Client: Describe the starting design and how it sits on the target, a SnoaL-like polyketide cyclase family protein from Mycobacteriales. The chain shown may be only one domain of it.
Target sequence: MSSTTAHLANYPARYFAAWNQRDIDVALAVIADDIEWIDPSLPEPLTDRAGAKWFFESAWAAFPDIVFEPVGQPLVDERLGRVAHEWVMRGNYTGSGFPPGVEPTGNRFELGGCDVWNVDASGRAVRVRAFYDAGDFVRQLGLA
Starting binder, 77 residues: MSRETRENVEFWIEVYAKVFAIKVRKAEEEGDEEGLEDVEERKEIVEEFFKAAGIKRPGFKERIEERAQEILEELRR

Predicted complex (target, then binder):
């Protein structure tokens, strides 16, 4: 395994740890300043670090016990500098923050998905693309 | 704008519109004037939220309000 392949393969664990620790300094350390973040929970992509910070903090406010559990091993595309990893996301909708302006329902959620990251030489994502069923998520949250 | 982004925008317009329409209808049925004011305040929170996230889709709030009114009229029947 090349050092670049190992570098990419280690990224998802750092990303999940950032979410699971709920530490904004850890989270921003894995995200590039000019991040492009595409997520079904966002009407449009985020395009900078301020947006990423807002998204992390809003999610943690709404879901203070959110946890991402990796499924299997990461899938590395070394040539394109990217890595994918399947996950299961769990938590309870007990706080306000996300979706904005919406009251928490107290509902528990559990949802599978996959992220794809493009990672730069310094180990930060320049692009995050999340894939999951937003309709299922919204139904579990009690909003549909 | 990609098809995926367009679909995400439409999806979230519908979610917010439904949430707001239901809250308005409930406040009306209960004669809850504070509930109606709360809905207006929450619409402002949505606007500030997307602005802070760097999401700059023009007319997003207006589309939510238009769709919410359609849903509300259905609920009033």

Consultant: Everything here is computed, structures and outcomes alike: the verdicts are predictions drawn from a model's own scoring of the interface, and nothing has been measured. In the model, the binder lays its first two helices and the loop after them against the target. From helix 1, Phe11 meets a target helix at Ala134, Gly135 and Val138, while Trp12 and Tyr16 reach two proline-rich target loops, one around Pro43 and the other around Pro99 and Pro100. Near the start of that helix, Glu4 forms a salt bridge with the target's Arg129. From helix 2, Arg42 and Ile45 meet the second loop, Phe49 touches target Trp54 and Pro100, and Phe50 touches target Pro43. Ile55, in the following loop, rests against target Pro43 and Glu44.

Client: The first trial is Arg42 to Leu. In the starting design, Arg42 forms a salt bridge with the target's Glu103 and hydrogen-bonds to the backbone of Gly101. What happens when that charge goes?

Consultant: The mutant is a poorer predicted binder, so the starting design remains the current lead. Leu42 still touches target Gly101 but has no contact with Glu103. Nearby, the binder's Lys23 also loses its salt bridge with Glu103, and Tyr16 loses Val102. The likely reason is that leucine has no charge with which to answer the target's acidic residue.

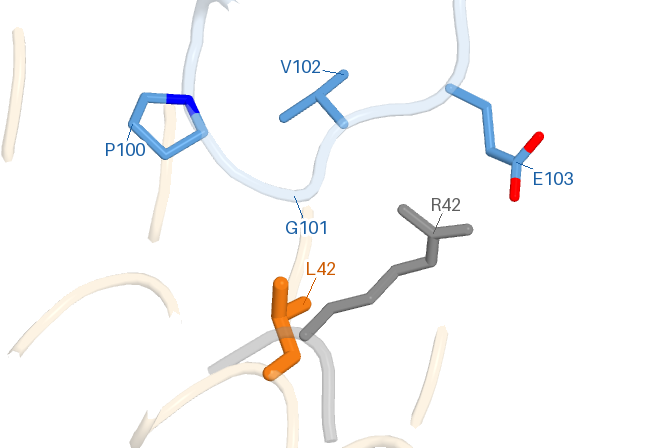
Arg42 to Leu, with the old side chain in gray, the new one in orange and target residues Pro100, Gly101, Val102 and Glu103 in blue. In every panel, a dashed line is a polar contact in that particular model; some don't hold up in repeat predictions, and the text doesn't count them.

Client: The next trial makes two mutations together, Phe49 to Tyr and Ile55 to Met. Phe49 lies against target Trp54 and Pro100, and Ile55 against target Pro43 and Glu44. How does the pair fare?

Consultant: Together they are expected to enhance affinity, and the double mutant becomes the current lead. The contacts hardly explain why: Tyr49 keeps both of its partners, and Met55 keeps Glu44 but not Pro43. Tyrosine does add a polar group to an aromatic ring, which may suit a partly exposed site, but the trial cannot say which mutation helps.

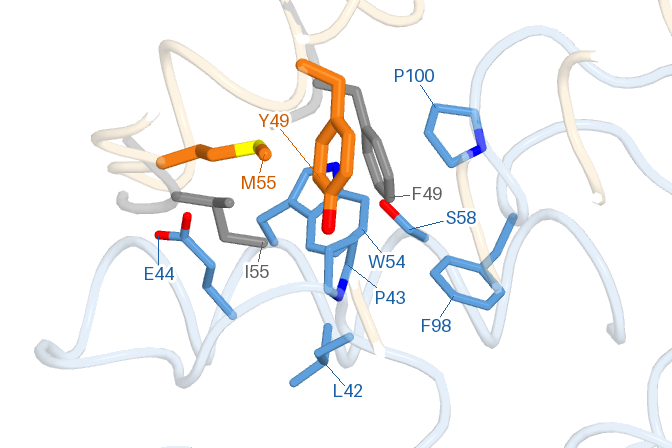
Phe49 to Tyr and Ile55 to Met, shown near target residues Leu42, Pro43, Glu44, Trp54 and Pro100.

Client: With Tyr49 and Met55 in place, Lys18 to Pro comes next. Lys18 is in the middle of helix 1 and makes only slight contact with the target's Leu143 and Ala144. Does it matter?

Consultant: It matters a great deal: this is a far poorer predicted binder, and the current lead stands. Pro18 has no lasting contact with the target, and the neighboring Val19 loses its hold on Leu143. Lys18 had little contact to lose, so the damage probably comes from proline itself, which fits badly inside a helix.

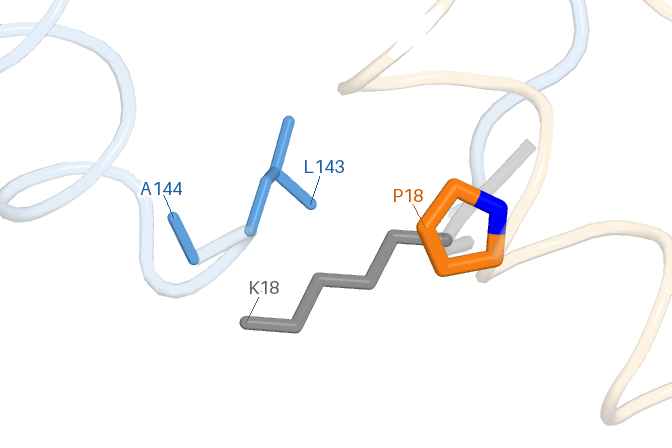
Lys18 to Pro, beside target residues Leu143 and Ala144.

Client: Now Phe11 to Leu. Phe11 touches Ala134, Gly135 and Val138 on the target helix. Can a smaller greasy side chain do the same work?

Consultant: Not according to the prediction, which expects the mutation to reduce affinity. The current lead is unchanged. Leu11 keeps Ala134 and Val138 but loses Gly135. Contacts shift elsewhere too: Val15 gains the target's Leu143, while Asn8 and Trp12 both lose Pro43. Leucine is smaller than phenylalanine and lacks its flat ring, so it probably fills this spot less well.

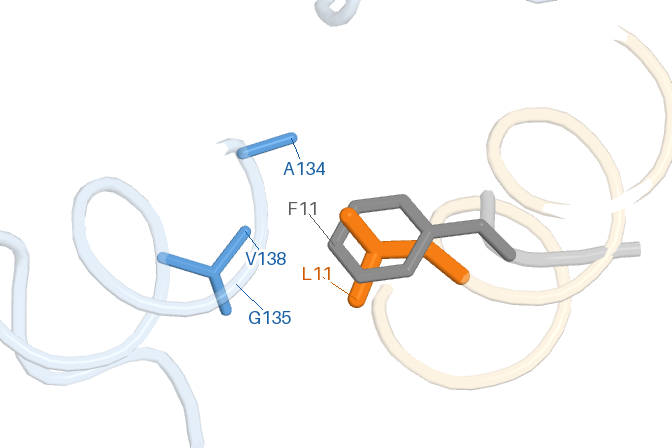
Phe11 to Leu, against target residues Ala134, Gly135 and Val138.

Client: Take Lys23 to Glu. Lys23 forms a salt bridge with the target's Glu103, so this mutation reverses the charge. What does the model make of it?

Consultant: Surprisingly little, since predicted affinity stays about where it was. The mutation is not adopted. Glu23 now sits near Glu103 with the same charge, which would normally be unfavorable. The contacts do not explain why the cost is so small; perhaps this salt bridge contributes little to begin with.

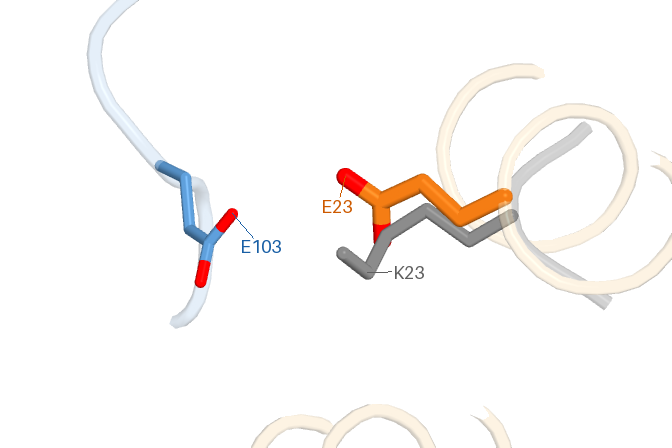
Lys23 to Glu, facing the target's Glu103.

Client: Then Phe50 to Leu, in helix 2. Phe50 rests against the target's Pro43. Is the aromatic ring needed there?

Consultant: This trial gives no sign that it is. The mutant is predicted to bind about as well as the current lead, which is kept. Leu50 still touches Pro43, so one greasy side chain seems able to stand in for the other at that contact.

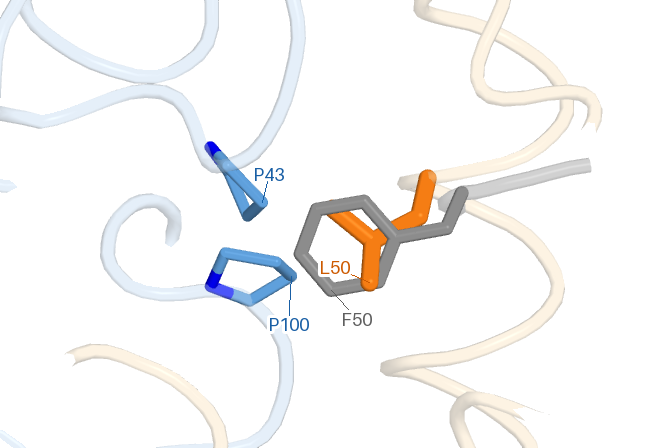
Phe50 to Leu, near target residues Pro43 and Pro100.

Client: Next is Phe20 to Val. Phe20 is in helix 1 and only grazes the target's Gly101. Is it a minor position?

Consultant: The prediction says otherwise: this is a far poorer predicted binder, and the current lead holds. The model does not place Val20 reliably, so its contacts cannot be read. The slight touch on Gly101 does not account for so large a loss. Valine is much smaller than phenylalanine, and Phe20 may matter more to the binder's own packing than to the target, though that is only a guess.

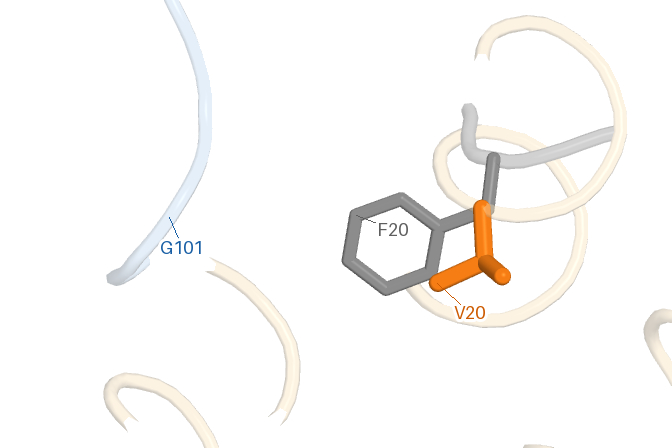
Phe20 to Val, near the target's Gly101.

Client: Back to position 11, this time with Phe11 to Tyr. The ring stays and gains a hydroxyl. Phe11 still touches target Ala134, Gly135 and Val138 in the current lead. Does the tyrosine fit?

Consultant: Poorly. The mutation is expected to reduce affinity by a large margin, more than leucine did, and it is not carried forward. Tyr11 keeps only Val138, and Val19 again loses the target's Leu143. The added hydroxyl makes the side chain larger and more polar, which probably does not suit this greasy, close-fitting patch.

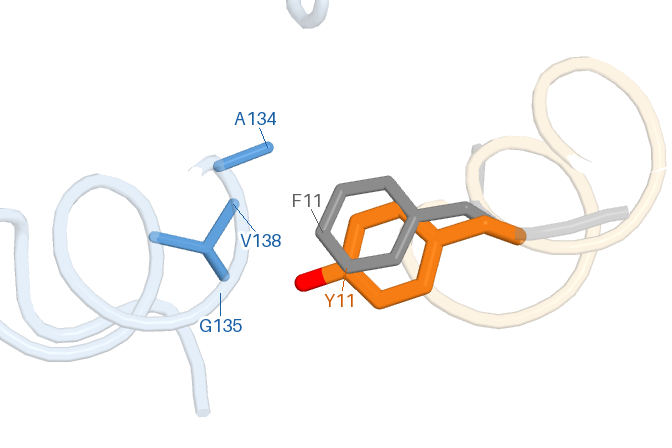
Phe11 to Tyr, against target residues Ala134, Gly135 and Val138.

Client: Another pair: Glu4 to Arg and Ile45 to Gly. Glu4 has its salt bridge with the target's Arg129, and Ile45 touches the target's Gly101. What comes of changing both?

Consultant: The double mutant is a poorer predicted binder, and the current lead remains. Arg4 gives up the salt bridge and instead hydrogen-bonds to the backbone of the target's Ala130. Gly45 has no lasting contact with the target. One change puts a positive charge near Arg129 and the other removes a greasy side chain, so either could be costly, and this trial cannot separate them.

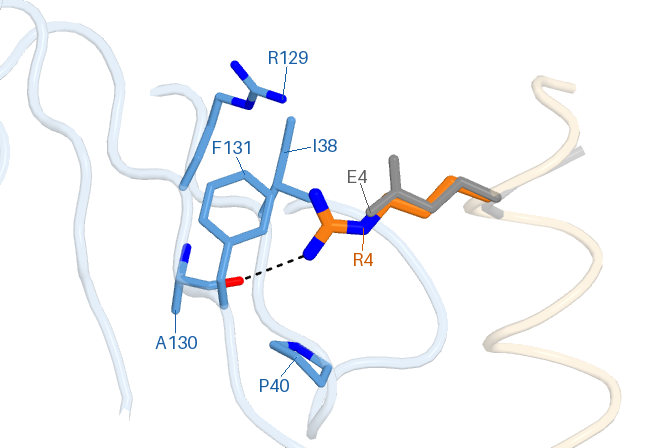
Glu4 to Arg, one of the two mutations in this trial, near target residues Ile38, Pro40, Arg129, Ala130 and Phe131.

Client: Consider Tyr16 to Lys. Tyr16 lies against Pro99, Pro100 and Val102 in the target's second loop. Would a long, charged side chain serve?

Consultant: It would not, on this prediction: affinity is expected to fall sharply, and the current lead is kept. The model gives Lys16 no reliable position, so no new contacts can be claimed. Lysine lacks an aromatic ring to set against the prolines, which is the likely reason for the loss.

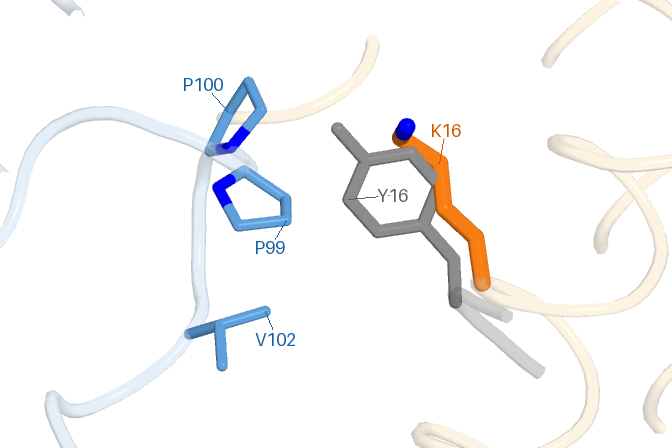
Tyr16 to Lys, beside target residues Pro99, Pro100 and Val102.

Client: Position 11 once more, now Phe11 to Met. Methionine is long, flexible and greasy. Can it replace the ring's contacts with Ala134, Gly135 and Val138?

Consultant: Only in part. The mutant is a poorer predicted binder, and the current lead is unchanged. Like leucine, Met11 keeps Ala134 and Val138 but misses Gly135. Asn8 also loses its hydrogen bond to the backbone of the target's Leu42. A greasy side chain without a ring again seems to be a weaker match for this site.

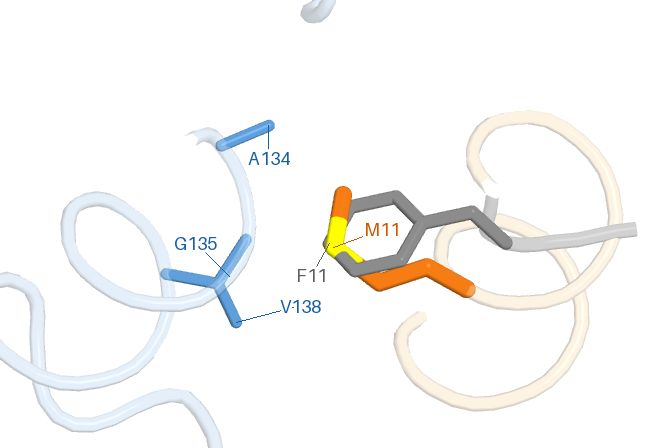
Phe11 to Met, against target residues Ala134, Gly135 and Val138.

Client: Arg57 to Ala is next, in the loop after helix 2. Arg57 forms a salt bridge with the target's Glu44. What follows from removing it?

Consultant: The mutation is expected to enhance affinity, and it joins the current lead. Ala57 still meets Glu44, now through a hydrogen bond from its own backbone as well as direct contact. The small side chain may simply let the loop come closer, which would outweigh the lost charge pair.

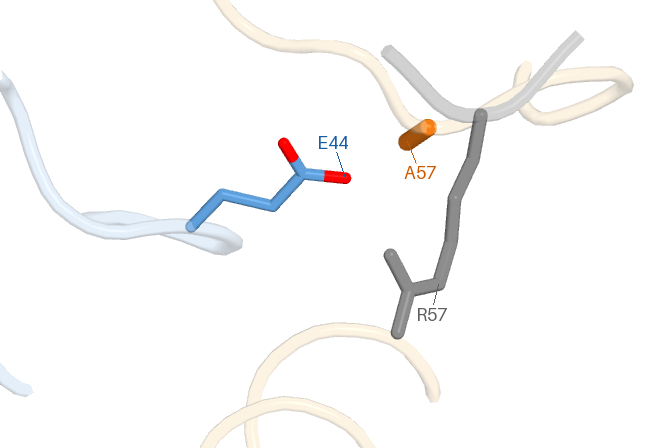
Arg57 to Ala, facing the target's Glu44.

Client: With Ala57 in place, the next trial is Phe50 to Tyr. In this lead, Phe50 touches target Pro43 and Pro100. What does a hydroxyl do here?

Consultant: Here the tyrosine is a better predicted binder and becomes part of the current lead. Tyr50 keeps both prolines and adds the target's Trp54. Its ring preserves the greasy contact, while the hydroxyl gives it extra reach and polarity, which probably suits this spot.

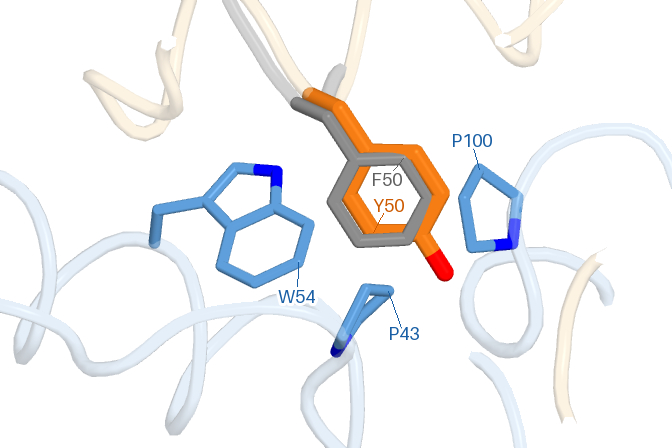
Phe50 to Tyr, near target residues Pro43, Trp54 and Pro100.

Client: Now Tyr49 to Glu, next door. Tyr49 lies against target Trp54 and Pro100. This swaps a ring for a negative charge.

Consultant: The swap is expected to enhance affinity, and Glu49 enters the current lead. Glu49 still touches Pro100, but it now hydrogen-bonds to Trp54 instead of resting against it. Tyr16 also gains a hydrogen bond to the backbone of Pro100, while losing some direct contact with that residue. A polar partner for Trp54 is the likeliest benefit.

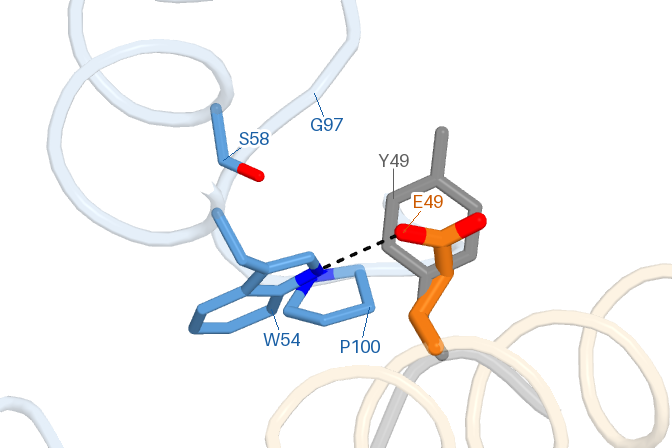
Tyr49 to Glu, near target residues Trp54, Ser58, Gly97 and Pro100.

Client: Glu4 to Leu returns to the salt bridge with the target's Arg129, this time as a single mutation. Is the charge needed?

Consultant: Apparently not much, because predicted affinity is about the same. The current lead keeps Glu4. Leu4 makes only faint contact with target Ile38 and Arg129, so the salt bridge seems to add little in this model.

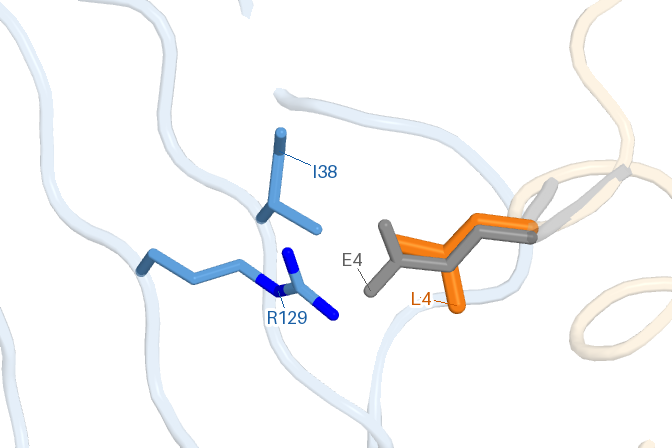
Glu4 to Leu, near target residues Ile38 and Arg129.

Client: Then Phe60 to Leu, in helix 3. Phe60 touches the target's Pro43. Does the smaller side chain cost anything?

Consultant: Nothing noticeable: the mutant is level with the current lead in predicted affinity, and Phe60 stays. Leu60 has no lasting contact with the target, which suggests that the touch on Pro43 is dispensable.

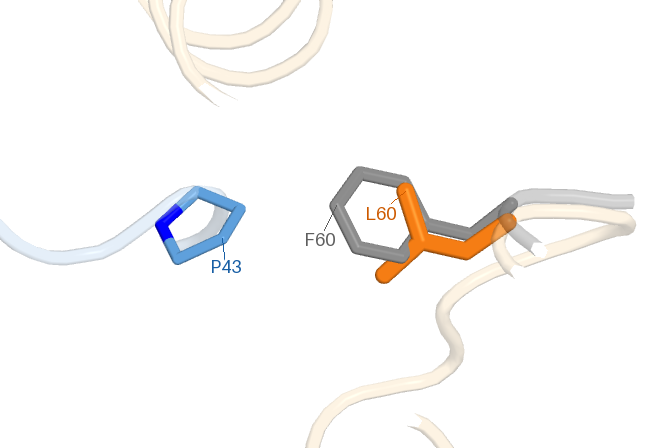
Phe60 to Leu, beside the target's Pro43.

Client: Which design finishes as the overall best, and how does it compare with the start?

Consultant: It is the lead carrying Glu49, Tyr50, Met55 and Ala57, and it is a far better predicted binder than the starting design. Its modelled interface is confident, though whether it really binds is unknown.
Final design: MSRETRENVEFWIEVYAKVFAIKVRKAEEEGDEEGLEDVEERKEIVEEEYKAAGMKAPGFKERIEERAQEILEELRR

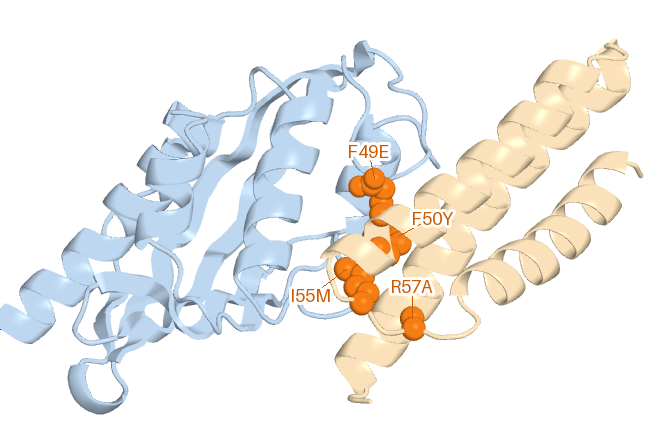
The whole final complex, with the target in pale blue, the binder in pale orange and the side chains that differ from the start as orange spheres.

Client: What, then, does this target want from a binder?

Consultant: The predictions favor a greasy, aromatic helix 1. Position 11 wants phenylalanine against target Ala134, Gly135 and Val138; leucine and methionine fall short, and tyrosine does worse still. Position 16 wants tyrosine against the Pro99 and Pro100 loop, and lysine is a poor substitute. Phe20 is also worth keeping, although its contacts do not show why.

In helix 2, position 42 favors arginine, which can pair with the target's Glu103. Position 50 accepts phenylalanine or leucine but does best with tyrosine, which reaches Trp54 as well as the prolines. Position 49 favors glutamate, which can hydrogen-bond to Trp54. In the loop that follows, a small alanine at position 57 is preferred to arginine. Met55 arrived together with a change at position 49, so its own value is unproven.

Not every charge pair earns its place. Losing the salt bridge at Glu4 or Lys23 costs little in the single trials, and Phe60 can also be changed to leucine without clear harm. What the predictions warn against is proline within helix 1, a hydroxyl on the ring at position 11, and the loss of the aromatic ring at position 16. Glycine at position 45 is also suspect, but it was tried only alongside Glu4 to Arg, so that caution stays tentative.